This nanobody was designed against a DUF5318 domain-containing protein from an unclassified Corynebacterium; the sequence shown may be one domain of it. Every structure and every judgement of binding below was computed, and none was measured.

Target sequence: MATFSTPVSHMLQRAQALRGLKAGTRRQEELCDASFLLSTAAQFHGTQAGRTCPVCASDELKEVLWVHGEELGRASNTARTHEEILRMADAGAHFEVHTVEVCPACRWNHILVARSVGPDEKPK

Starting nanobody: QVQLVESGGGLVQAGASLRLSCAASGSLSSIYRLGYGWYRQAPGKQRELVAAIDAEEDGSNYADSVKGRFTISRDRAKNMVYLQMNSLKPEDTAVYYCNFEYRRRGVLRESWGQGTQVTVSS

Folding the sequences together gives this model.
Amino acid sequence: MATFSTPVSHMLQRAQALRGLKAGTRRQEELCDASFLLSTAAQFHGTQAGRTCPVCASDELKEVLWVHGEELGRASNTARTHEEILRMADAGAHFEVHTVEVCPACRWNHILVARSVGPDEKPK
Amino acid sequence: QVQLVESGGGLVQAGASLRLSCAASGSLSSIYRLGYGWYRQAPGKQRELVAAIDAEEDGSNYADSVKGRFTISRDRAKNMVYLQMNSLKPEDTAVYYCNFEYRRRGVLRESWGQGTQVTVSS
């Protein structure tokens, strides 16, 4: 049974980045830098965000679960379903899961929430 | 302007293999390559991404419906992208399109080919 850490919100950092863009202190190219793999992974495995992209107003904004960790080997830095994440943790891996929003139209991307996940062992 | 031309489509029996090719030409200097995709569109359906390859590290990803059967690859020197399609099924019948994404002077651009028909009979 997988154990998830308390989530860490990145919404303040997101708001700060968007304010910088509006004020002209951050460039769009700097913020709209989603890699090709992240963008296509969001298209393959992401879910509709249910809101527009904060940069380009596209309705194609996606949310994806992005995993990272040395115990994941080749699975590190990939998009996964919730079910796959549970299976990876049940198999004994400890790793990070980021909920990331990605706009395929303009390549905006930002982490929304981060958590650690692993098998059910206490305390963590 | 970058042009893409697909080839290699055809009519085959279920279980057969096909290899699609996509040749990129035109203004290929002074661009920052992002990646290539193969999309397909069956009659009456939306176009879907089936395989993608990153231009820098050649990392690849696939739709679940084709994983294990299709392989995307490229020849960097020839500006070619390939889709090896094995164990073809009737549901793979579609027009297949090559897509190339790149930046020119920081601006995101994409090119599409005209498509190549793949028909898999049962």
């Amino acid at each position: 049974m997988a154990t998830f850490s308390t989530p860490v919100s990145h919404m303040l950092q997101r708001a700060q980045a968007l304010r910088g863009l509006k004020a002209g202190t951050r460039r769009q190219e700097e913020l709209c830098d989603a890699s090709f793999l992240l963008s296509t992974a969001a298209q393959f495995h992401g879910t509709q965000a249910g809101r527009t992209c904060p940069v380009c107003a596209s309705d194609e904004l996606k949310e994806v679960l992005w995993v990272h960790g040395e115990e994941l080997g080749r699975a590190s830095n990939t998009a996964r379903t919730h079910e796959e994440i549970l299976r990876m943790a049940d198999a004994g891996a400890h790793f990070e899961v980021h909920t990331v929003e990605v706009c395929p139209a303009c390549r905006w991307n930002h982490i929304l929430v981060a958590r650690s996940v692993g098998p059910d062992e206490k305390p963590k | 302007q970058v042009q893409l031309v697909e080839s290699g489509g055809g009519l085959v029996q279920a279980g057969a293999s096909l290899r699609l090719s996509c040749a990129a030409s035109g203004s290929l200097s002074s661009i920052y390559r992002l990646g290539y995709g193969w999309y397909r569109q069956a009659p009456g359906k939306q176009r879907e991404l089936v395989a993608a390859i990153d231009a820098e590290e050649d990392g690849s990803n696939y739709a679940d419906s084709v994983k294990g059967r299709f392989t995307i690859s490229r020849d960097r020197a020839k500006n070619m992208v390939y889709l090896q399609m094995n164990s073809l099924k009737p549901e793979d019948t579609a027009v297949y399109y090559c897509n190339f994404e790149y930046r020119r002077r920081g601006v995101l651009r994409e090119s599409w080919g005209q498509g190549t028909q793949v028909t898999v009979s049962s």

Residues were numbered sequentially along each chain, not by an antibody scheme. The starting design sat on a target helix running from about Phe36 to His45, with Arg107, on a nearby strand, at the edge of the site. The binder's Leu49, Ala52, Asn61 and Ala63 gathered around the target's Phe44, and Ala52 also touched Phe36 and Thr40. Asp54, in the second binding loop, lay against Leu37. In the third loop, Glu101 packed against Phe36 and formed a salt bridge with Arg107, Leu108 lay against Arg107, and the side chain of Arg103 hydrogen-bonded to the backbone of Cys32. The site was therefore largely greasy and aromatic, with a positive charge at one side.

## Candidate 1: Gly59Met + Asn61Asp + Val107Pro

The first candidate changed two positions in the second loop and one in the third. It came out ahead in the prediction and became the current lead. Asn61 had only packed against Phe44; Asp61 kept that contact, reached His45 and hydrogen-bonded to it. Met59 touched Leu37 as lightly as Gly59 had, and residue 107 had no steady target contact before or after. The new hydrogen bond may have helped, but the three edits were not separated.

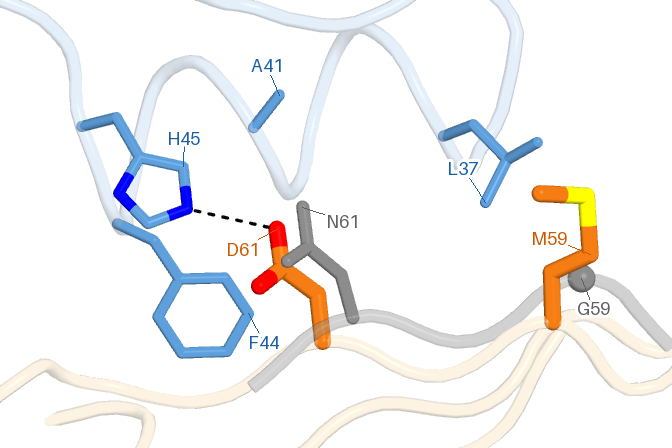
Close-up of Asn61Asp and Gly59Met, with the old side chains gray, the new ones orange and the target's Leu37, Ala41, Phe44 and His45 blue. Dashes in these pictures mark polar contacts in a single prediction; a bond that most other predictions lack is treated as absent in the text.

## Candidate 2: Gly35Val + Ser60Ala + Asp61Asn

This candidate edited the first loop and two neighbors in the second. Computed binding was about level with the current lead, which stayed in place. The pose shifted: Val35 now packed against Phe36, and Asn61 hydrogen-bonded to Thr40 instead of His45. Meanwhile Leu49 and Ala52 lost contacts with Thr40, and Ala52 also lost Phe44. Gains and losses may roughly have cancelled.

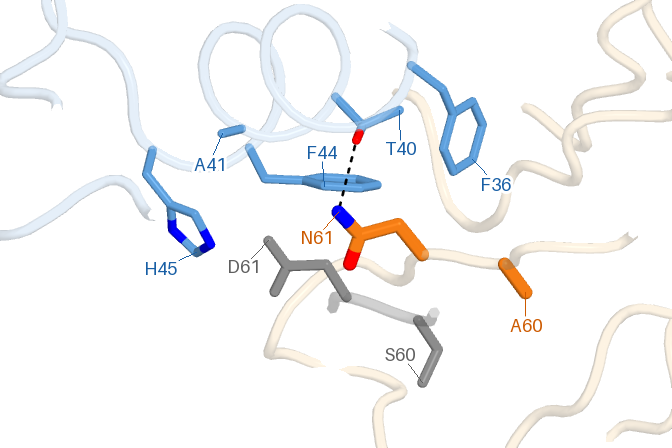
Close-up of Asp61Asn and Ser60Ala beside the target's Phe36, Thr40, Ala41, Phe44 and His45.

## Candidate 3: Leu34Arg + Ile53Pro + Met59Leu

Here a charge entered the first loop, while a proline and a leucine entered the second. The candidate scored far below the current lead, which was kept. In the lead, Leu34 and Ile53 had brushed Phe36, and Met59 had brushed Leu37. The model could not settle on a dependable placement for the variant, so its contacts cannot be read. A charged side chain and a rigid proline are both plausible causes, but this trio cannot say which mattered.

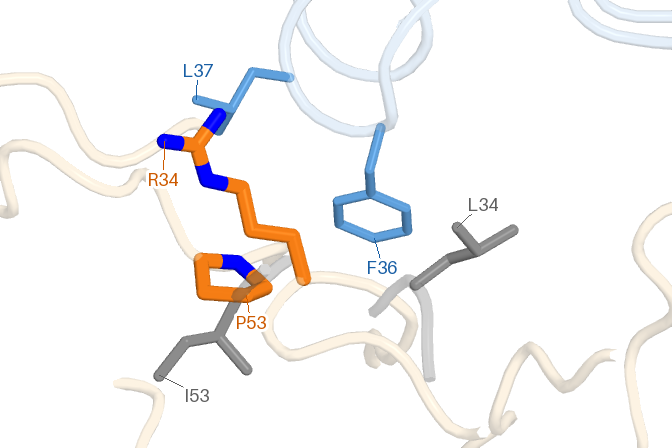
Close-up of Leu34Arg and Ile53Pro, the variant laid onto the earlier design's pose, with the target's Phe36 and Leu37.

## Candidate 4: Glu101Trp

A single edit in the third loop swapped an acid for a large aromatic ring. It was predicted to boost binding, and Trp101 was carried forward in a new current lead. Glu101 had packed against Phe36 and paired with Arg107. Trp101 gave up that salt bridge but packed against Phe36, Ser39 and Arg107, while the binder's Glu110 formed a salt bridge with Arg107. The likely benefit was a broader greasy contact with the positive charge still answered.

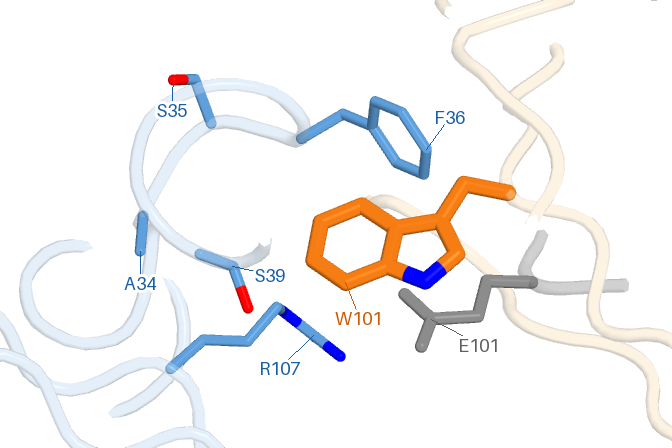
Close-up of Glu101Trp near the target's Ala34, Ser35, Phe36, Ser39 and Arg107.

## Candidate 5: Ser60Ala + Asp61Asn + Trp101Gln

Two second-loop edits were joined by one that replaced the new tryptophan with a polar, non-aromatic side chain. This candidate was much less likely to bind, by the model, and the current lead stood. No trustworthy pose emerged, so the fate of the Trp101 contacts and of Asp61's hydrogen bond to His45 is unknown. Losing the aromatic ring may have hurt, though the edits came together.

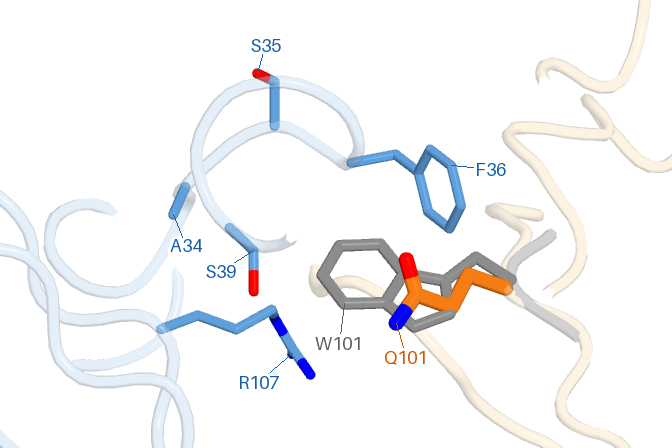
Close-up of Trp101Gln, the variant laid onto the earlier design's pose, with the target's Ala34, Ser35, Phe36, Ser39 and Arg107.

## Candidate 6: Asp61Asn

This edit stood alone in the second loop, exchanging a negative side chain for a neutral one of similar size. Computed binding went down, plainly but not drastically, and Asp61 was retained. The listed contacts did not change: both residues packed against Phe44 and hydrogen-bonded to His45. The lost negative charge is a possible reason, since histidine can carry a positive one, but the contacts themselves do not show it.

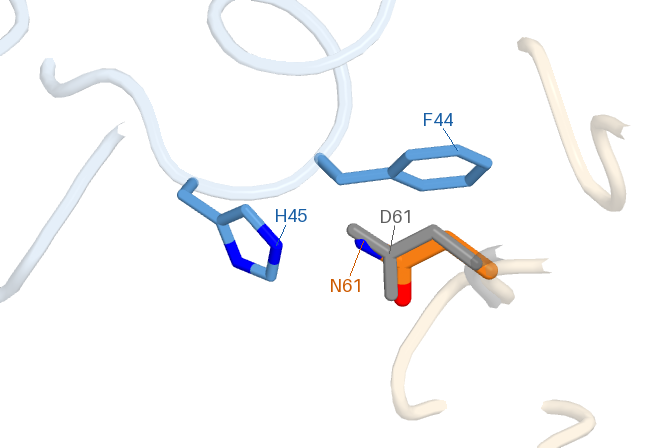
Close-up of Asp61Asn beside the target's Phe44 and His45.

## Candidate 7: Gly35Val

Glycine 35, in the first loop, was given a branched, greasy side chain. The candidate fell far behind in the prediction, so the current lead kept Gly35. The glycine had only grazed Phe36, and the variant gave no reliable pose to compare. Added bulk may have been poorly tolerated here, yet the same edit had cost nothing overall in candidate 2, with other partners and Glu101 in place. The effect seems to depend on its surroundings.

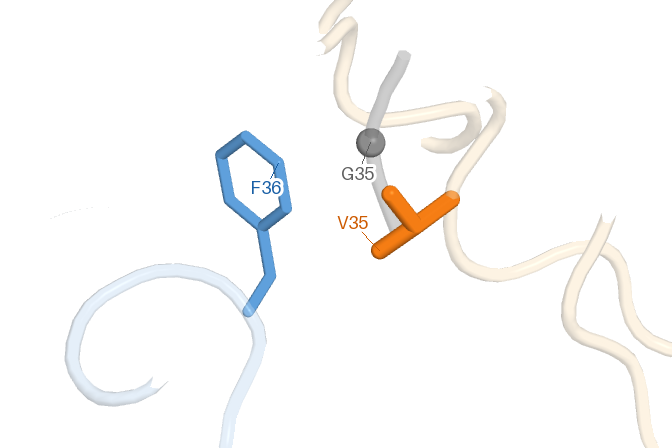
Close-up of Gly35Val near the target's Phe36.

## Candidate 8: Leu34Arg

The arginine from candidate 3 was now tried by itself. It was predicted to diminish binding greatly, and Leu34 stayed in the current lead. Leu34 had touched Phe36 lightly; Arg34 made no steady contact with the target. A long, charged side chain is probably a poor replacement for a greasy one at this spot.

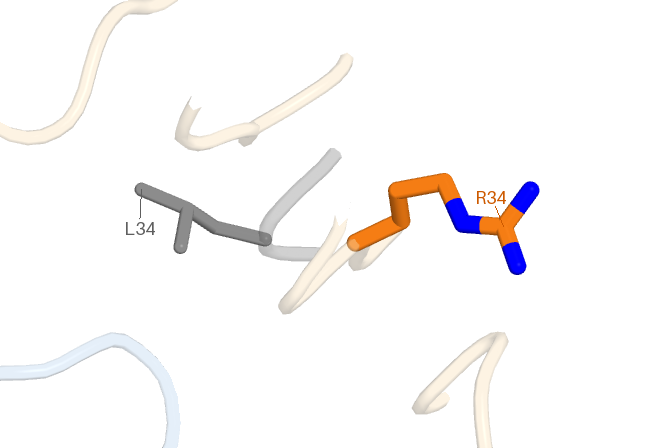
Close-up of Leu34Arg, where no target residue is close enough to be drawn.

## Candidate 9: Tyr36Phe

This first-loop edit removed only a hydroxyl group and left the aromatic ring. Even so, the candidate scored far below the current lead, which was unchanged. Tyr36 had made just a light contact with Phe36 of the target, and the variant's placement was too uncertain to interpret. The hydroxyl may matter, perhaps within the binder itself, but the contacts do not settle it.

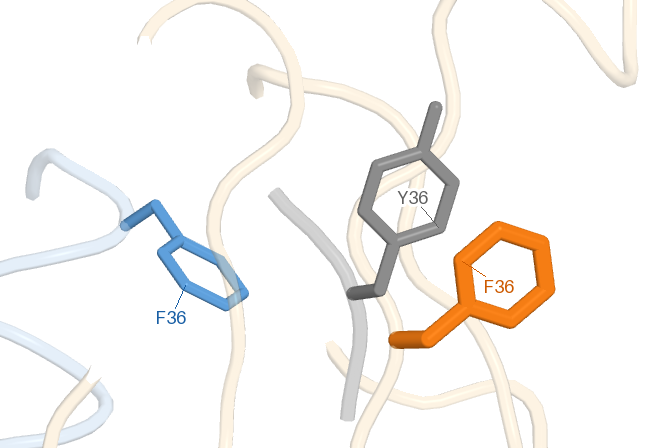
Close-up of Tyr36Phe near the target's Phe36.

## Candidate 10: Ala52Pro

In the second loop, a small alanine became a proline. Computed binding went down sharply, and the current lead kept Ala52. That alanine sat centrally, against Phe36, Thr40 and Phe44, whereas the variant yielded no pose that could be relied on. Proline restricts the backbone, which may have disturbed the loop.

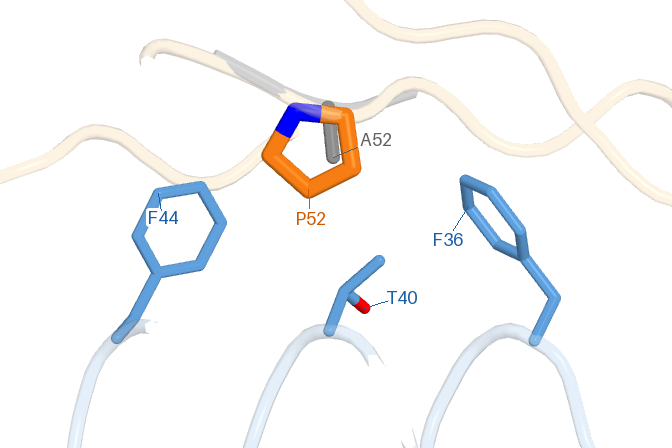
Close-up of Ala52Pro, the variant laid onto the earlier design's pose, with the target's Phe36, Thr40 and Phe44.

## Candidate 11: Tyr36Gln

Position 36 was edited again, this time losing the ring but keeping a polar side chain. The candidate was less likely to bind, by the model, though the drop was smaller than with phenylalanine; Tyr36 remained. Gln36 brushed Phe36 just as the tyrosine had, so the contacts do not explain the loss. Taken with Tyr36Phe, the result hints that polarity counts here and that tyrosine supplies something more.

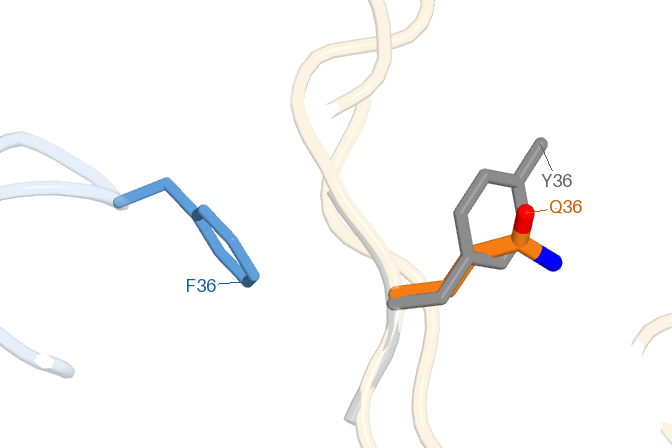
Close-up of Tyr36Gln near the target's Phe36.

## Candidate 12: Ser30Thr + Asp61Asn + Trp101Glu

One edit in each loop made up this candidate, including a return to the original Glu101. It came out far behind in the prediction, and the current lead was kept. Glu101 again packed against Phe36 and paired with Arg107, but the contacts with Ser39 and the Glu110 salt bridge were gone. Residue 30 touched nothing steadily in either version, and Asn61 kept the contacts of Asp61. The smaller greasy surface at 101 may have contributed, though the shares cannot be divided.

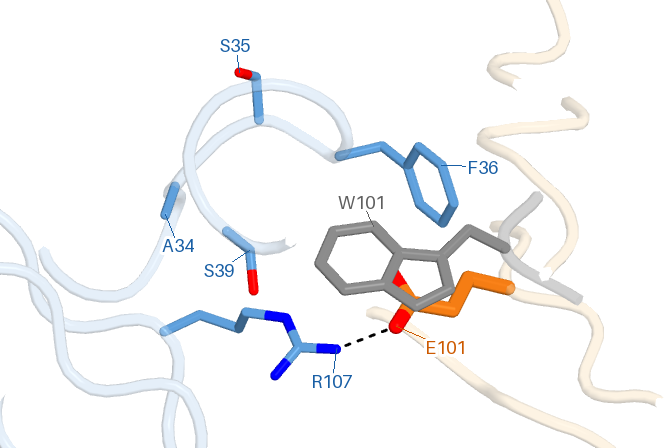
Close-up of Trp101Glu near the target's Ala34, Ser35, Phe36, Ser39 and Arg107.

## Candidate 13: Leu34Gly

Position 34 now lost its side chain almost entirely. Binding was predicted to be much weaker, and Leu34 was retained. Gly34 still grazed Phe36, so target contact does not account for the drop. Leucine's greasy bulk may instead support the loop from within the binder.

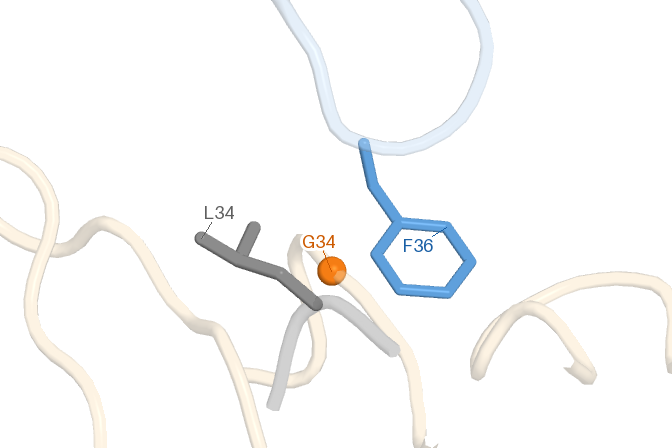
Close-up of Leu34Gly near the target's Phe36.

## Candidate 14: Trp101Tyr

This edit kept an aromatic side chain at position 101 but made it smaller and gave it a hydroxyl. The candidate scored far below the current lead, so Trp101 stayed. Tyr101 held on to Phe36 but lost the packing against Ser39 and Arg107. The size of tryptophan, not aromaticity alone, appears to matter.

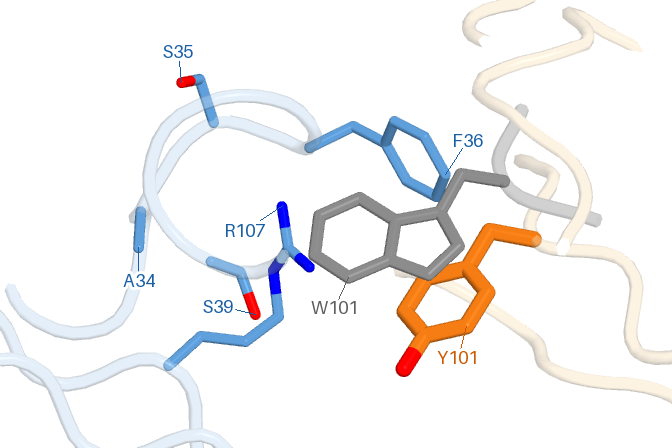
Close-up of Trp101Tyr near the target's Ala34, Ser35, Phe36, Ser39 and Arg107.

## Candidate 15: Asp54Leu + Trp101His + Leu108Ser

One second-loop edit was combined with two in the third. Computed binding fell a long way, and the current lead did not change. Leu54 packed against Phe36 and Leu37 as Asp54 had. His101 kept only Phe36, and Ser108 replaced greasy packing on Arg107 with hydrogen bonds from its side chain and backbone. The Glu110 salt bridge vanished, while the binder's Gln46 gained a hydrogen bond to the target's Asp59. New polar contacts evidently did not make up for the losses, whichever edit caused them.

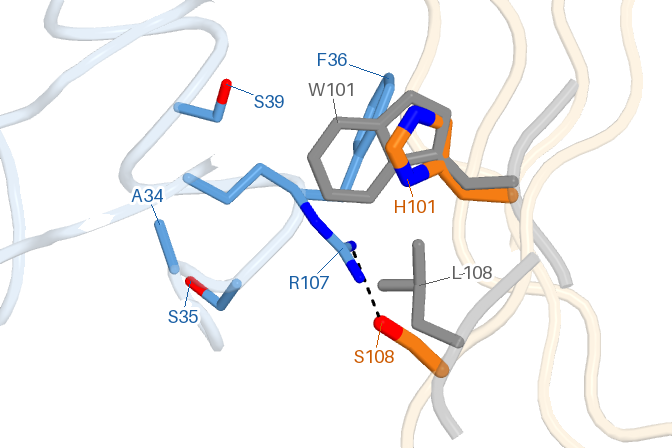
Close-up of Trp101His and Leu108Ser near the target's Ala34, Ser35, Phe36, Ser39 and Arg107.

## Candidate 16: Asp54Tyr + Asp61Phe + Glu110Gln

Three acids were replaced together, two by aromatic residues and one by a neutral amide. The candidate was far less likely to bind, by the model, and all three acids were kept. They had packed against Phe36 and Leu37, hydrogen-bonded to His45, and paired with Arg107, respectively. No dependable pose showed what replaced these contacts. Lost negative charge is a reasonable suspicion, but added bulk is another.

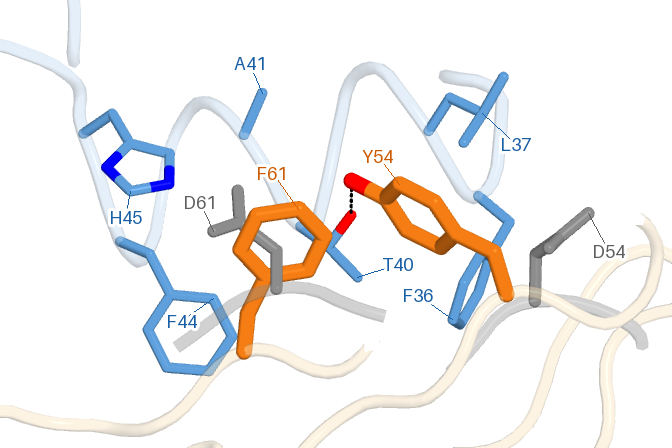
Close-up of Asp54Tyr and Asp61Phe near the target's Phe36, Leu37, Thr40, Ala41, Phe44 and His45.

## Candidate 17: Gly35Ser + Tyr36Ile + Ile53Ala

The last candidate edited two first-loop neighbors and one second-loop residue. It was predicted to diminish binding severely, leaving the current lead in place. Ser35 packed against Phe36, and the other two still touched it lightly. Farther away, however, Leu108 lost its packing on Arg107 and Glu110 its salt bridge. Those losses fit the drop, but no single edit can be blamed.

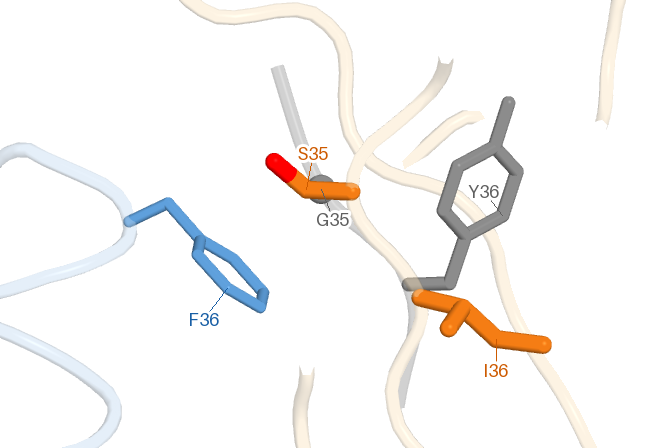
Close-up of Gly35Ser and Tyr36Ile near the target's Phe36.

## What this target wants from a binder

The best design overall was the one set by candidate 4, carrying Gly59Met, Asn61Asp, Glu101Trp and Val107Pro. It was predicted to bind far better than the start, with moderate confidence in its interface.

Final nanobody: QVQLVESGGGLVQAGASLRLSCAASGSLSSIYRLGYGWYRQAPGKQRELVAAIDAEEDMSDYADSVKGRFTISRDRAKNMVYLQMNSLKPEDTAVYYCNFWYRRRGPLRESWGQGTQVTVSS

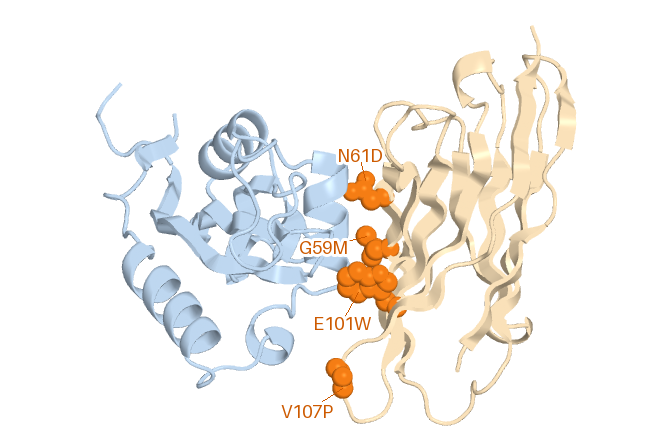
The whole final complex, target pale blue and binder pale orange, with the side chains that differ from the start as orange spheres.

The predictions favor a greasy surface over the target's Phe36, Thr40 and Phe44, built from Leu49, Ala52 and Ala63, with Tyr39 hydrogen-bonding to Gln43. Position 101 wants a large aromatic side chain: tryptophan beat glutamate alone, and tyrosine alone fell far short. Position 61 favors an acid beside His45, although asparagine was tolerated in one earlier combination. Near Arg107, Glu110 offers a matching charge and Leu108 a greasy contact, but both were altered only in groups, as was Asp54, so their individual worth is unproven. The same doubt covers Met59 and Pro107.

Light contact did not mean freedom to change. The predictions favor leucine at 34, where arginine and glycine each failed badly, and tyrosine at 36. They advise against proline at 52, and against valine at 35 once Trp101 is present. In short, cover the aromatic helix broadly, answer the positive charge at its edge, and leave the supporting loop residues alone.